Interviewer: What chemical problem does this site pose?

Designer: The target, a Fido domain-containing protein from Pseudomonadota, presents greasy helical side chains bordered by polar groups and exposed backbone. A nanobody has to cover the former without stranding the latter away from water. Every structure and binding effect we discuss is computed, not measured.

Interviewer: The target sequence is MFFISKSLALTIHQQQIERFGGSCLLRDEALLELALGAAQQTWYYTQDIYQVAAQYCYSLARNHPFVDGNKRVAAACMLVFLLANQKQPLMSNTELYDWVIQIATGQLSREELAAWLMKQCQSITS

The starting nanobody is QVQLQESGGGLVQAGGSLRLSCAASGSISSGYLSGWYRQAPGKQREFVAISLFGIPFYAGSVKGRFTISRDNAKNTVYLQMNSLEPEDTAVYYCNVIEGKTSYWGQGTQVTVSA

Computed backbone of the complex, before any changes:
């Protein structure tokens, strides 16, 4: 089972800032560690890849561990987790960020996002 | 309709290198997500390298040895494979996701002899 490490999340953040602008500063490292730990805990209790992917997005977008780029990091970590665990997300970039924004603003639950991911993904092994 | 064509596979001795290319034809824009997957005989297809928004991610077994890259002007995705091992023997598939559609190439055989 592949999980997003802290070093990988920081790399993703740096690359997103380089591409899209904003501050590269980490606002609170403990909040980053908490977000990544919540995803591993979700795997332990649910054994559900889509719940874990949704947890990455939810925790990163809402905990705000970075000064800027939290929604972009949330989306990227979610998708990398799915792909690394043999699930291929079939969604447009617009759909992706509409859902990530709804998570960040509290309009969408983690469970609703997980259900949507399950509908949008197909197994790479097929 | 998008067509993907892999090239650059072949037979190589352990420790050697190969560069795979994946050329897209058709009129669609490149997706934000592209990658390389492989399938060894009797095994399921597995991810090797993924480029997401231009950010590379690698399977643990190939990290440090393989490099994914992209030439947007040529609409081509590459996989540089160094320090090849017999366990890397597989058919390698290129994948591009555009909108809601996943496009796959026909695959190129990579065989690494001891």
């Amino acid at each position: 089972m592949f999980f997003i490490s802290k070093s990988l999340a920081l790399t993703i953040h740096q690359q997103q800032i380089e591409r899209f602008g904003g501050s590269c500063l980490l606002r609170d490292e403990a909040l980053l560690e908490l977000a990544l730990g919540a995803a591993q805990q979700t795997w332990y209790y649910t054994q559900d890849i889509y719940q874990v992917a949704a947890q990455y997005c939810y925790s990163l977008a809402r905990n705000h561990p970075f000064v800027d780029g939290n929604k972009r990091v949330a989306a990227a970590c979610m998708l990398v987790f799915l792909l690394a665990n043999q699930k291929q997300p079939l969604m447009s970039n617009t759909e992706l960020y509409d859902w990530v924004i709804q998570i960040a603003t509290g309009q969408l639950s983690r469970e609703e996002l997980a259900a949507w991911l399950m509908k949008q993904c197909q197994s790479i092994t097929s | 309709q998008v067509q993907l064509q892999e090239s650059g596979g072949g037979l190589v001795q352990a420790g050697g290198s190969l560069r795979l290319s994946c050329a897209a034809s058709g009129s669609i824009s490149s997706g934000y997500l592209s990658g390389w997957y492989r399938q060894a005989p009797g095994k399921q297809r597995e991810f090797v390298a993924i480029s997401l928004f231009g950010i590379p991610f690698y399977a643990g077994s190939v990290k440090g040895r393989f490099t994914i890259s992209r030439d947007n002007a040529k609409n081509t995705v590459y996989l540089q494979m160094n320090s090849l091992e017999p366990e890397d023997t597989a058919v390698y598939y290129c994948n591009v996701i555009e909108g809601k559609t996943s496009y796959w190439g026909q695959g190129t055989q990579v065989t690494v002899s001891a």

Numbering runs sequentially along each chain, not by an antibody scheme. The first round puts leucine in place of the binder's Asn95 and glutamate in place of Lys100. What do the originals do?

Designer: Asn95, in CDR3, hydrogen-bonds to target Gln88, and Lys100 forms a salt bridge with target Glu95. Predicted affinity falls sharply, with no reliable pose. Losing a hydrogen bond and bringing like charges together could both contribute. The starting design remains the current lead.

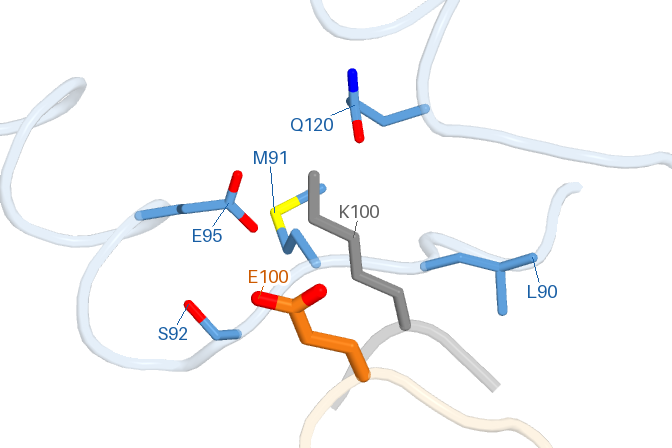
Glutamate in place of Lys100, overlaid on the earlier pose near target Met91 and Glu95, with the old side chain gray, the new one orange and target residues blue. Only one of the repeated predictions is pictured each time, with dashes for its possible hydrogen bonds; some don't hold up in repeat predictions, and the text doesn't count them.

Interviewer: Next come aspartate in place of Gly31 and isoleucine in place of Phe57.

Designer: Gly31, in CDR1, has no lasting contact, while Phe57, in CDR2, rests on target Leu8, Ile12 and Val80. The modelled interface improves, so both are kept. Asp31 forms a salt bridge with target Arg19, and Ile57 meets target Phe2, Leu8 and Val80, although the binder's Tyr32 loses its hold. Charge pairing or a better hydrophobic fit could be responsible.

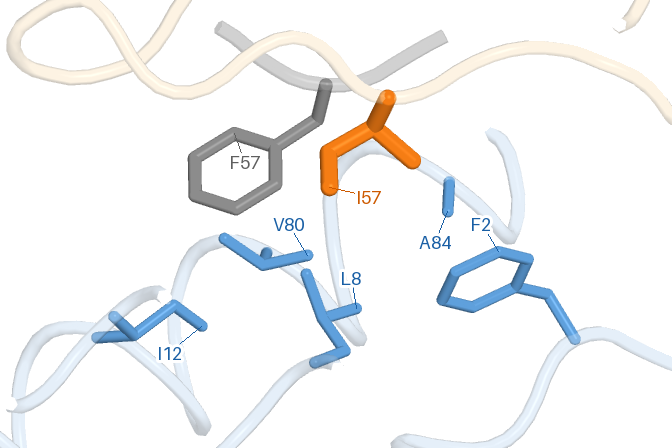
Isoleucine in place of Phe57, near target Phe2, Leu8, Ile12 and Val80.

Interviewer: What about valine in place of Ile55 and glycine in place of Lys100?

Designer: Ile55, in CDR2, touches target Ile12 and Gln15. Lys100 lies along target Leu90 and Met91 and pairs with Glu95. This variant is predicted to bind worse and is dropped. Val55 keeps the same partners, but Gly100 only grazes the target, and the binder's Gly99 loses a backbone hydrogen bond to target Met91. Those losses may go uncompensated here.

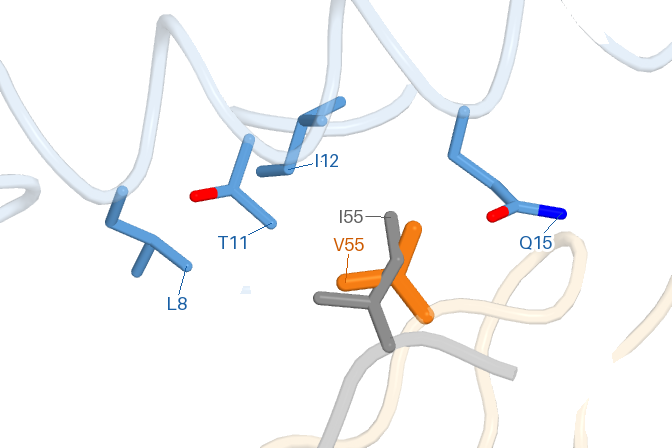
Valine in place of Ile55, near target Thr11, Ile12 and Gln15.

Interviewer: And leucine in place of Asp31, with methionine in place of Leu52?

Designer: Asp31 pairs with target Arg19, and Leu52, in CDR2, covers target Ala76, Leu79 and Val80. Predicted affinity is about the same, so the current lead stays. Leu31 leans on Arg19, and Met52 covers the same patch. Packing against arginine's carbon chain may substitute for the salt bridge.

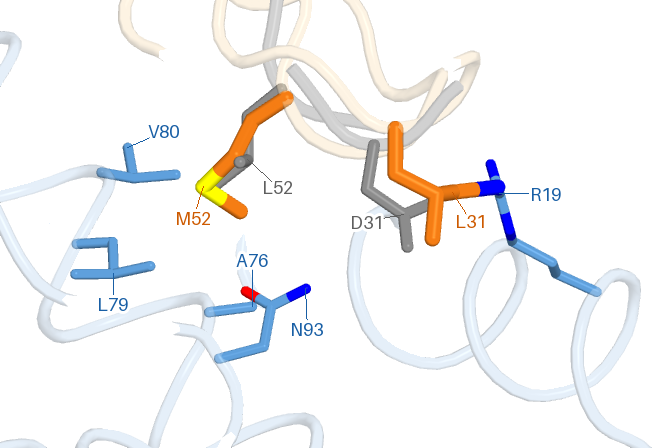
Methionine in place of Leu52 and leucine in place of Asp31, near target Arg19, Ala76, Leu79 and Val80.

Interviewer: Then methionine in place of Leu52 again, with serine in place of Gly54.

Designer: Leu52 has that hydrophobic patch, and Gly54 brushes target Gln15. The modelled interaction is essentially unchanged, and neither is kept. Met52 retains the contacts, while Ser54 finds no stable partner. Either flexible methionine or branched leucine seems to suit the patch.

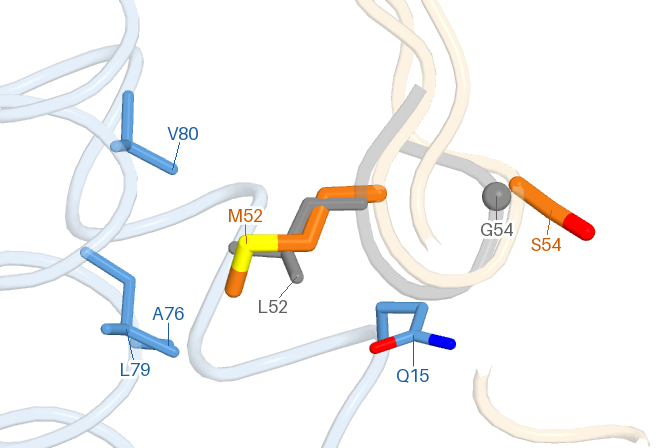
Methionine in place of Leu52 and serine in place of Gly54, near target Gln15, Ala76, Leu79 and Val80.

Interviewer: How about aspartate in place of Tyr32 and valine in place of Ile55?

Designer: Tyr32 now has no regular partner, and Ile55 touches target Ile12 and Gln15. The pair is predicted to stabilize the complex and joins the current lead. Asp32 makes no firm contact, Val55 keeps the same neighbours, and the binder's Phe53 gains target Ala76. The contacts don't clearly explain the gain.

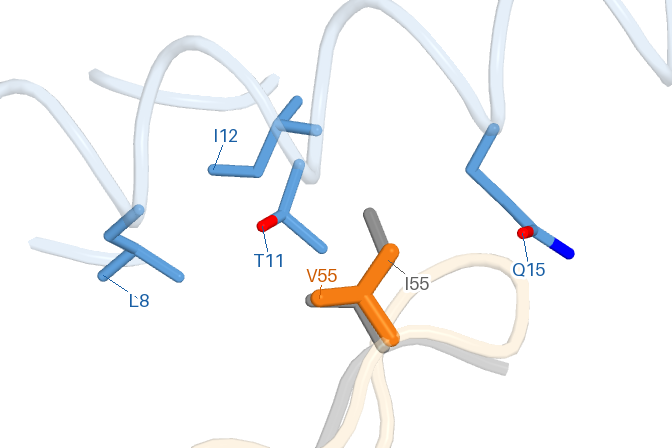
Valine in place of Ile55, near target Leu8, Ile12 and Gln15.

Interviewer: The next round has leucine in place of Phe53 and glycine in place of Lys100.

Designer: Phe53 sits against target Ala76, and Lys100 still holds target Leu90, Met91 and Glu95. Predicted affinity rises, and both carry forward. Leu53 nestles against target Gln15 and hydrogen-bonds to it through the backbone, while framework Tyr37 gains a hydrogen bond to target Leu83's backbone. Gly100 makes only faint contact, and the binder's Asn95 and Gly99 lose their hydrogen bonds. Since glycine here also appears in a weaker variant, its cost may depend on how the rest settles.

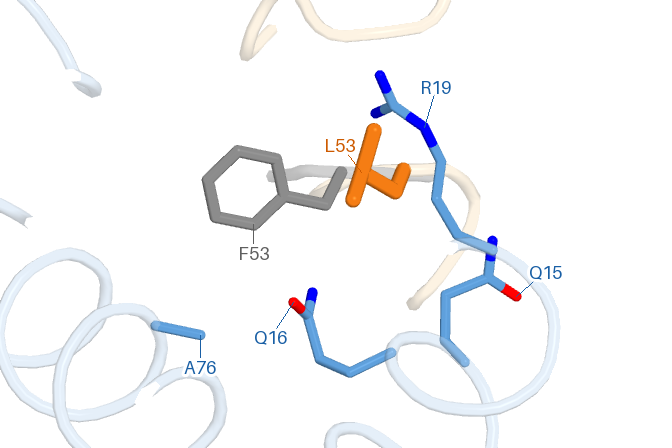
Leucine in place of Phe53, near target Gln15, Arg19 and Ala76.

Interviewer: What follows from methionine in place of Pro56 and valine in place of Gly100?

Designer: Pro56 just reaches target Leu8, and Gly100 skims target Pro89 through Ser92. The modelled interface deteriorates badly, and both are discarded. No dependable pose emerges, so contacts offer no explanation. Proline restrains a backbone and glycine permits unusual turns, so either loop might lose its shape.

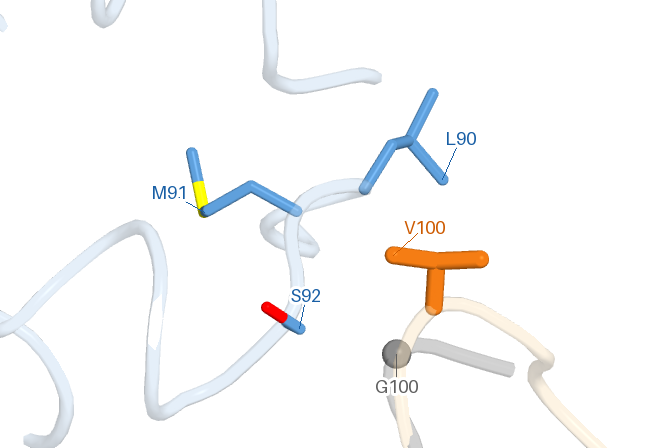
Valine in place of Gly100, near target Leu90, Met91 and Ser92.

Interviewer: Now proline in place of Leu33 and glycine in place of Ser102.

Designer: Leu33 contacts target Leu79 and Leu83, while Ser102 touches and hydrogen-bonds to target Gln88. The modelled interaction gets stronger, making this the current lead. Pro33 keeps both leucines, Gly102 nearly lets go of Gln88, and the binder's Asp31 gains a backbone hydrogen bond with target Asn93. Proline may steady CDR1, though the two mutations cannot be separated.

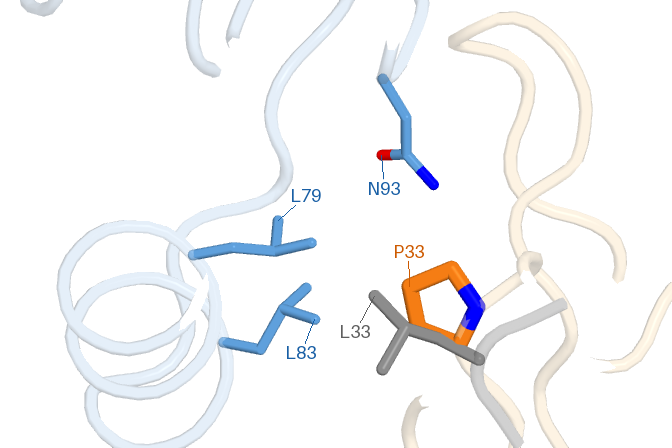
Proline in place of Leu33, near target Leu79, Leu83 and Asn93.

Interviewer: What of phenylalanine in place of Ile57 and valine in place of Ile97?

Designer: Ile57 meets target Phe2, Leu8 and Val80, and Ile97, in CDR3, spans target Leu83 and Gln88. Predicted affinity falls steeply, so neither stays. Phe57 trades Phe2 for Ile12, and Val97 loses Leu83. The ring may fit less well, while valine shortens the reach of CDR3.

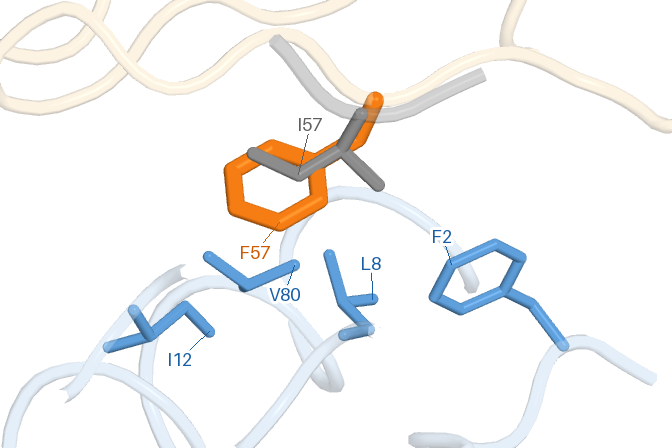
Phenylalanine in place of Ile57, near target Phe2, Leu8, Ile12 and Val80.

Interviewer: And leucine in place of Pro56, with valine in place of Ile97?

Designer: Pro56 now has no persistent contact, and Ile97 touches target Leu83 and Gln88. These mutations are predicted to destabilize the complex greatly and are dropped. The pose shifts, with Leu56 brushing target Gln15, Val97 meeting target Gln88 and Leu90, and the binder's Pro33 leaving target Leu83. Pro56 may matter for loop shape, though it is never changed alone.

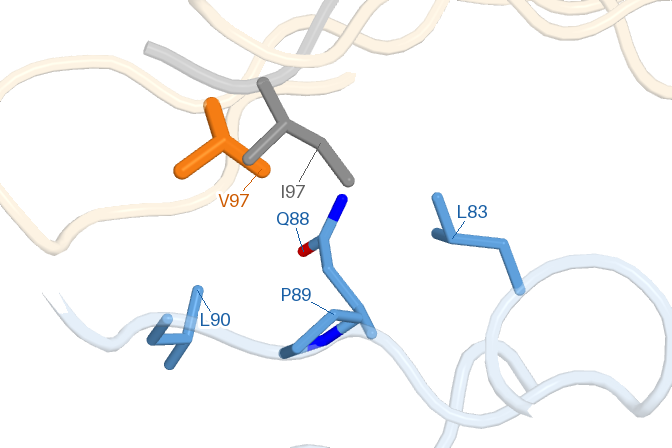
Valine in place of Ile97, near target Leu83, Gln88 and Leu90.

Interviewer: Then alanine in place of Ile57 and asparagine in place of Gly99.

Designer: Ile57 has target Phe2, Leu8 and Val80, and Gly99 lightly touches target Ser92. Predicted affinity holds roughly steady, and the current lead stands. Ala57 keeps Phe2 and Leu8, while Asn99 grazes target Met91 and Ser92. The binder's Leu52 picks up target Ala76 and Val80, perhaps compensating for the smaller side chain.

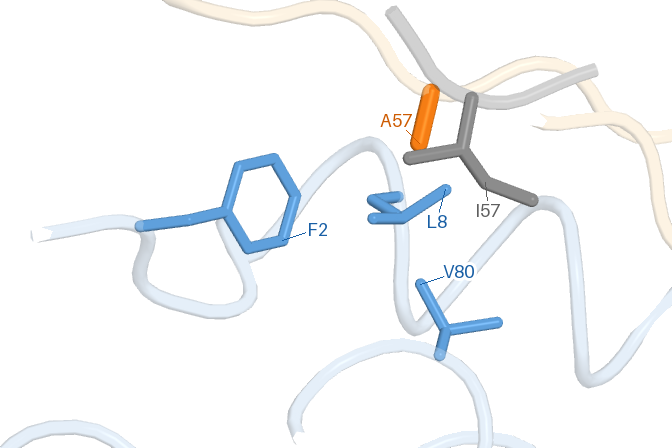
Alanine in place of Ile57, near target Phe2, Leu8 and Val80.

Interviewer: How does aspartate in place of Ser30 fare, with valine in place of Ile97?

Designer: Ser30 hydrogen-bonds to target Arg19, and Ile97 spans target Leu83 and Gln88. The variant is predicted to bind about equally well and is not adopted. Asp30 scarcely reaches Arg19, and Val97 keeps only Gln88. Valine is apparently tolerable here, so it is unlikely to explain the earlier drops by itself.

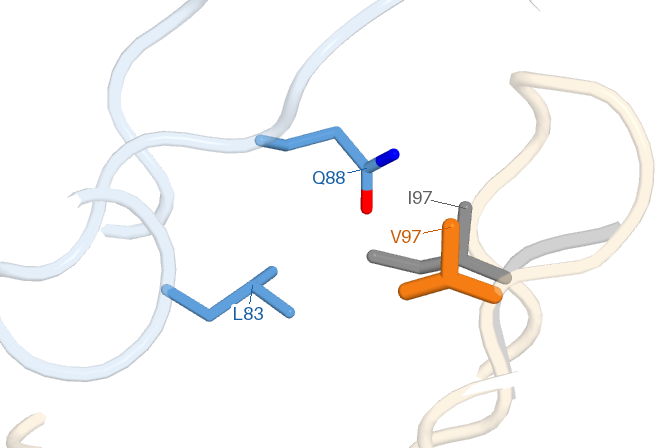
Valine in place of Ile97, near target Leu83 and Gln88.

Interviewer: Next, leucine in place of Gly100 and serine in place of Gly102.

Designer: Gly100 skims target Gln88 through Ser92, and Gly102 brushes Gln88. The modelled interaction gets much weaker, so the glycines stay. Both new residues hydrogen-bond to Gln88, Leu100 through its backbone, and Leu100 also covers target Leu90 and Met91. But the binder's Asp31, Leu53 and Ile97 lose target Asn93, Arg19 and Leu83, respectively. Local gains seem to come at the expense of the wider fit.

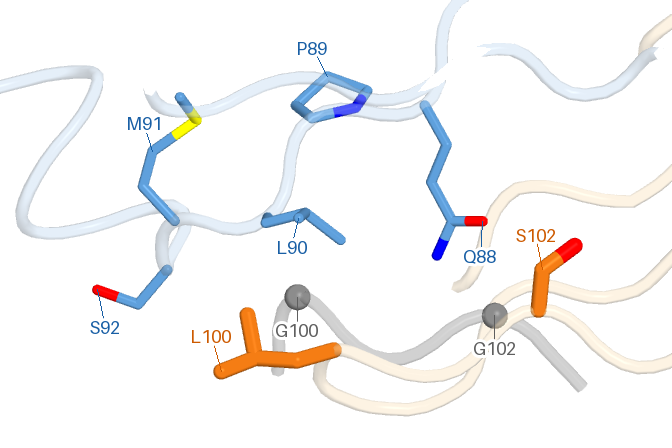
Leucine in place of Gly100 and serine in place of Gly102, near target Gln88, Leu90 and Met91.

Interviewer: What about histidine in place of Asp32 and valine in place of Ile97?

Designer: Asp32 is in faint contact with target Asn93, and Ile97 rests on target Leu83 and Gln88. This variant is predicted to bind far worse and is set aside. The pose moves, placing His32 on target Ser92 and Val97 on target Leu90. The binder's Asp31 loses its salt bridge, and Pro33 leaves target Leu83. The bulkier histidine may displace CDR1, possibly helped by the shorter valine.

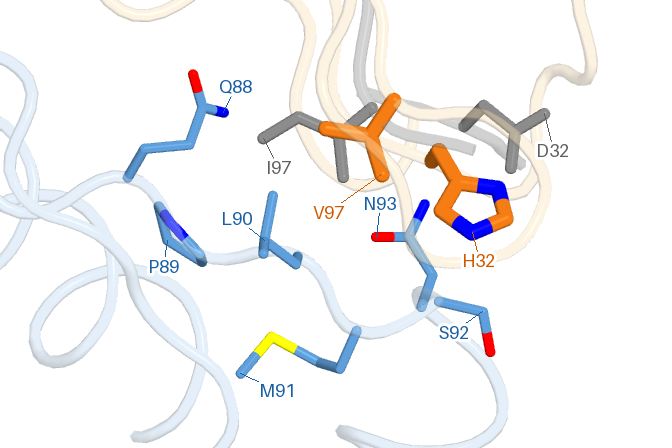
Valine in place of Ile97 and histidine in place of Asp32, with the old binder overlaid on the new pose near target Leu90, Ser92 and Asn93.

Interviewer: And glycine in place of Ile50, with arginine in place of Gly100?

Designer: Ile50, in CDR2, lies against target Leu83, and Gly100 skims target Gln88 through Ser92. Predicted affinity falls drastically, no credible pose forms, and neither is kept. Removing hydrophobic cover from Leu83 could hurt, as could crowding CDR3.

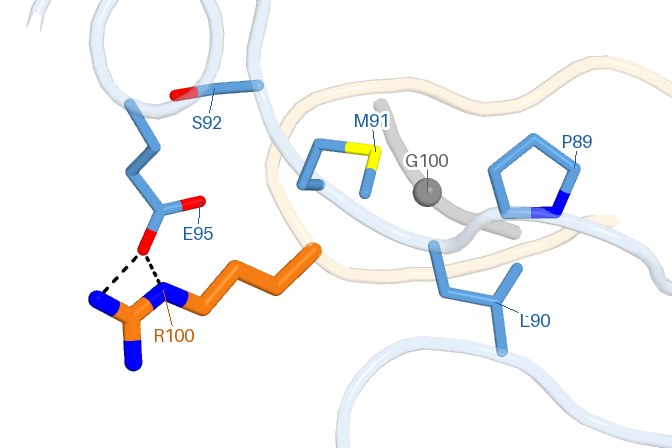
Arginine in place of Gly100, near target Leu90, Met91 and Glu95.

Interviewer: Which design comes out best overall?

Designer: The one from the round introducing Pro33 and Gly102, which also carries Asp31, Asp32, Leu53, Val55, Ile57 and Gly100. It is predicted to bind far better than the start, with a confidently modelled interface.

Its sequence is QVQLQESGGGLVQAGGSLRLSCAASGSISSDDPSGWYRQAPGKQREFVAISLLGVPIYAGSVKGRFTISRDNAKNTVYLQMNSLEPEDTAVYYCNVIEGGTGYWGQGTQVTVSA

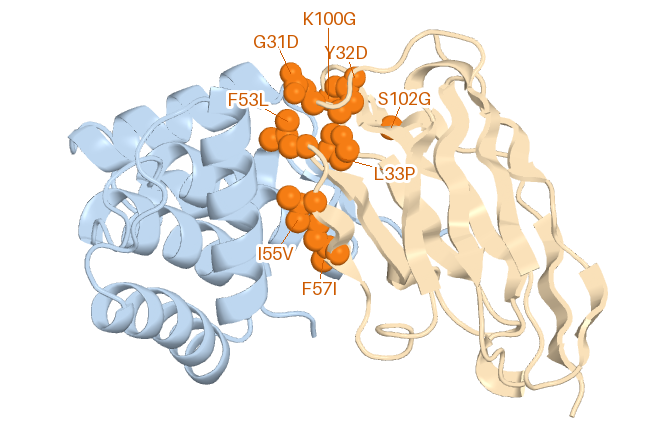
The whole final complex, with the target pale blue, the binder pale orange and side chains that differ from the start as orange spheres.

Interviewer: So what does this target want from a binder?

Designer: The predictions favor aliphatic side chains over its helices: the binder's Pro33, Ile50, Leu52 and Ile97 around target Leu79 and Leu83, Val55 at target Ile12, and Ile57 at target Phe2, Leu8 and Val80. Methionine at binder position 52 and alanine at 57 appear tolerable. Framework Tyr37, Arg45 and Trp104 cover target Ile124, and framework Phe47 meets target Phe2 and Ala84. At the polar edge, the binder's Ser30, Asp31 and Leu53 engage target Arg19, though the salt bridge appears replaceable.

They also favor keeping the binder's Pro56, Asp32 and, in this setting, Gly100 and Gly102, despite their minimal contact. They disfavor rings at binder positions 32 and 57, stripping away Ile50, and added CDR3 bulk at position 100. Because the mutations come in pairs, each preference is an inference, and a new contact seems worthwhile only if the rest of the interface stays seated.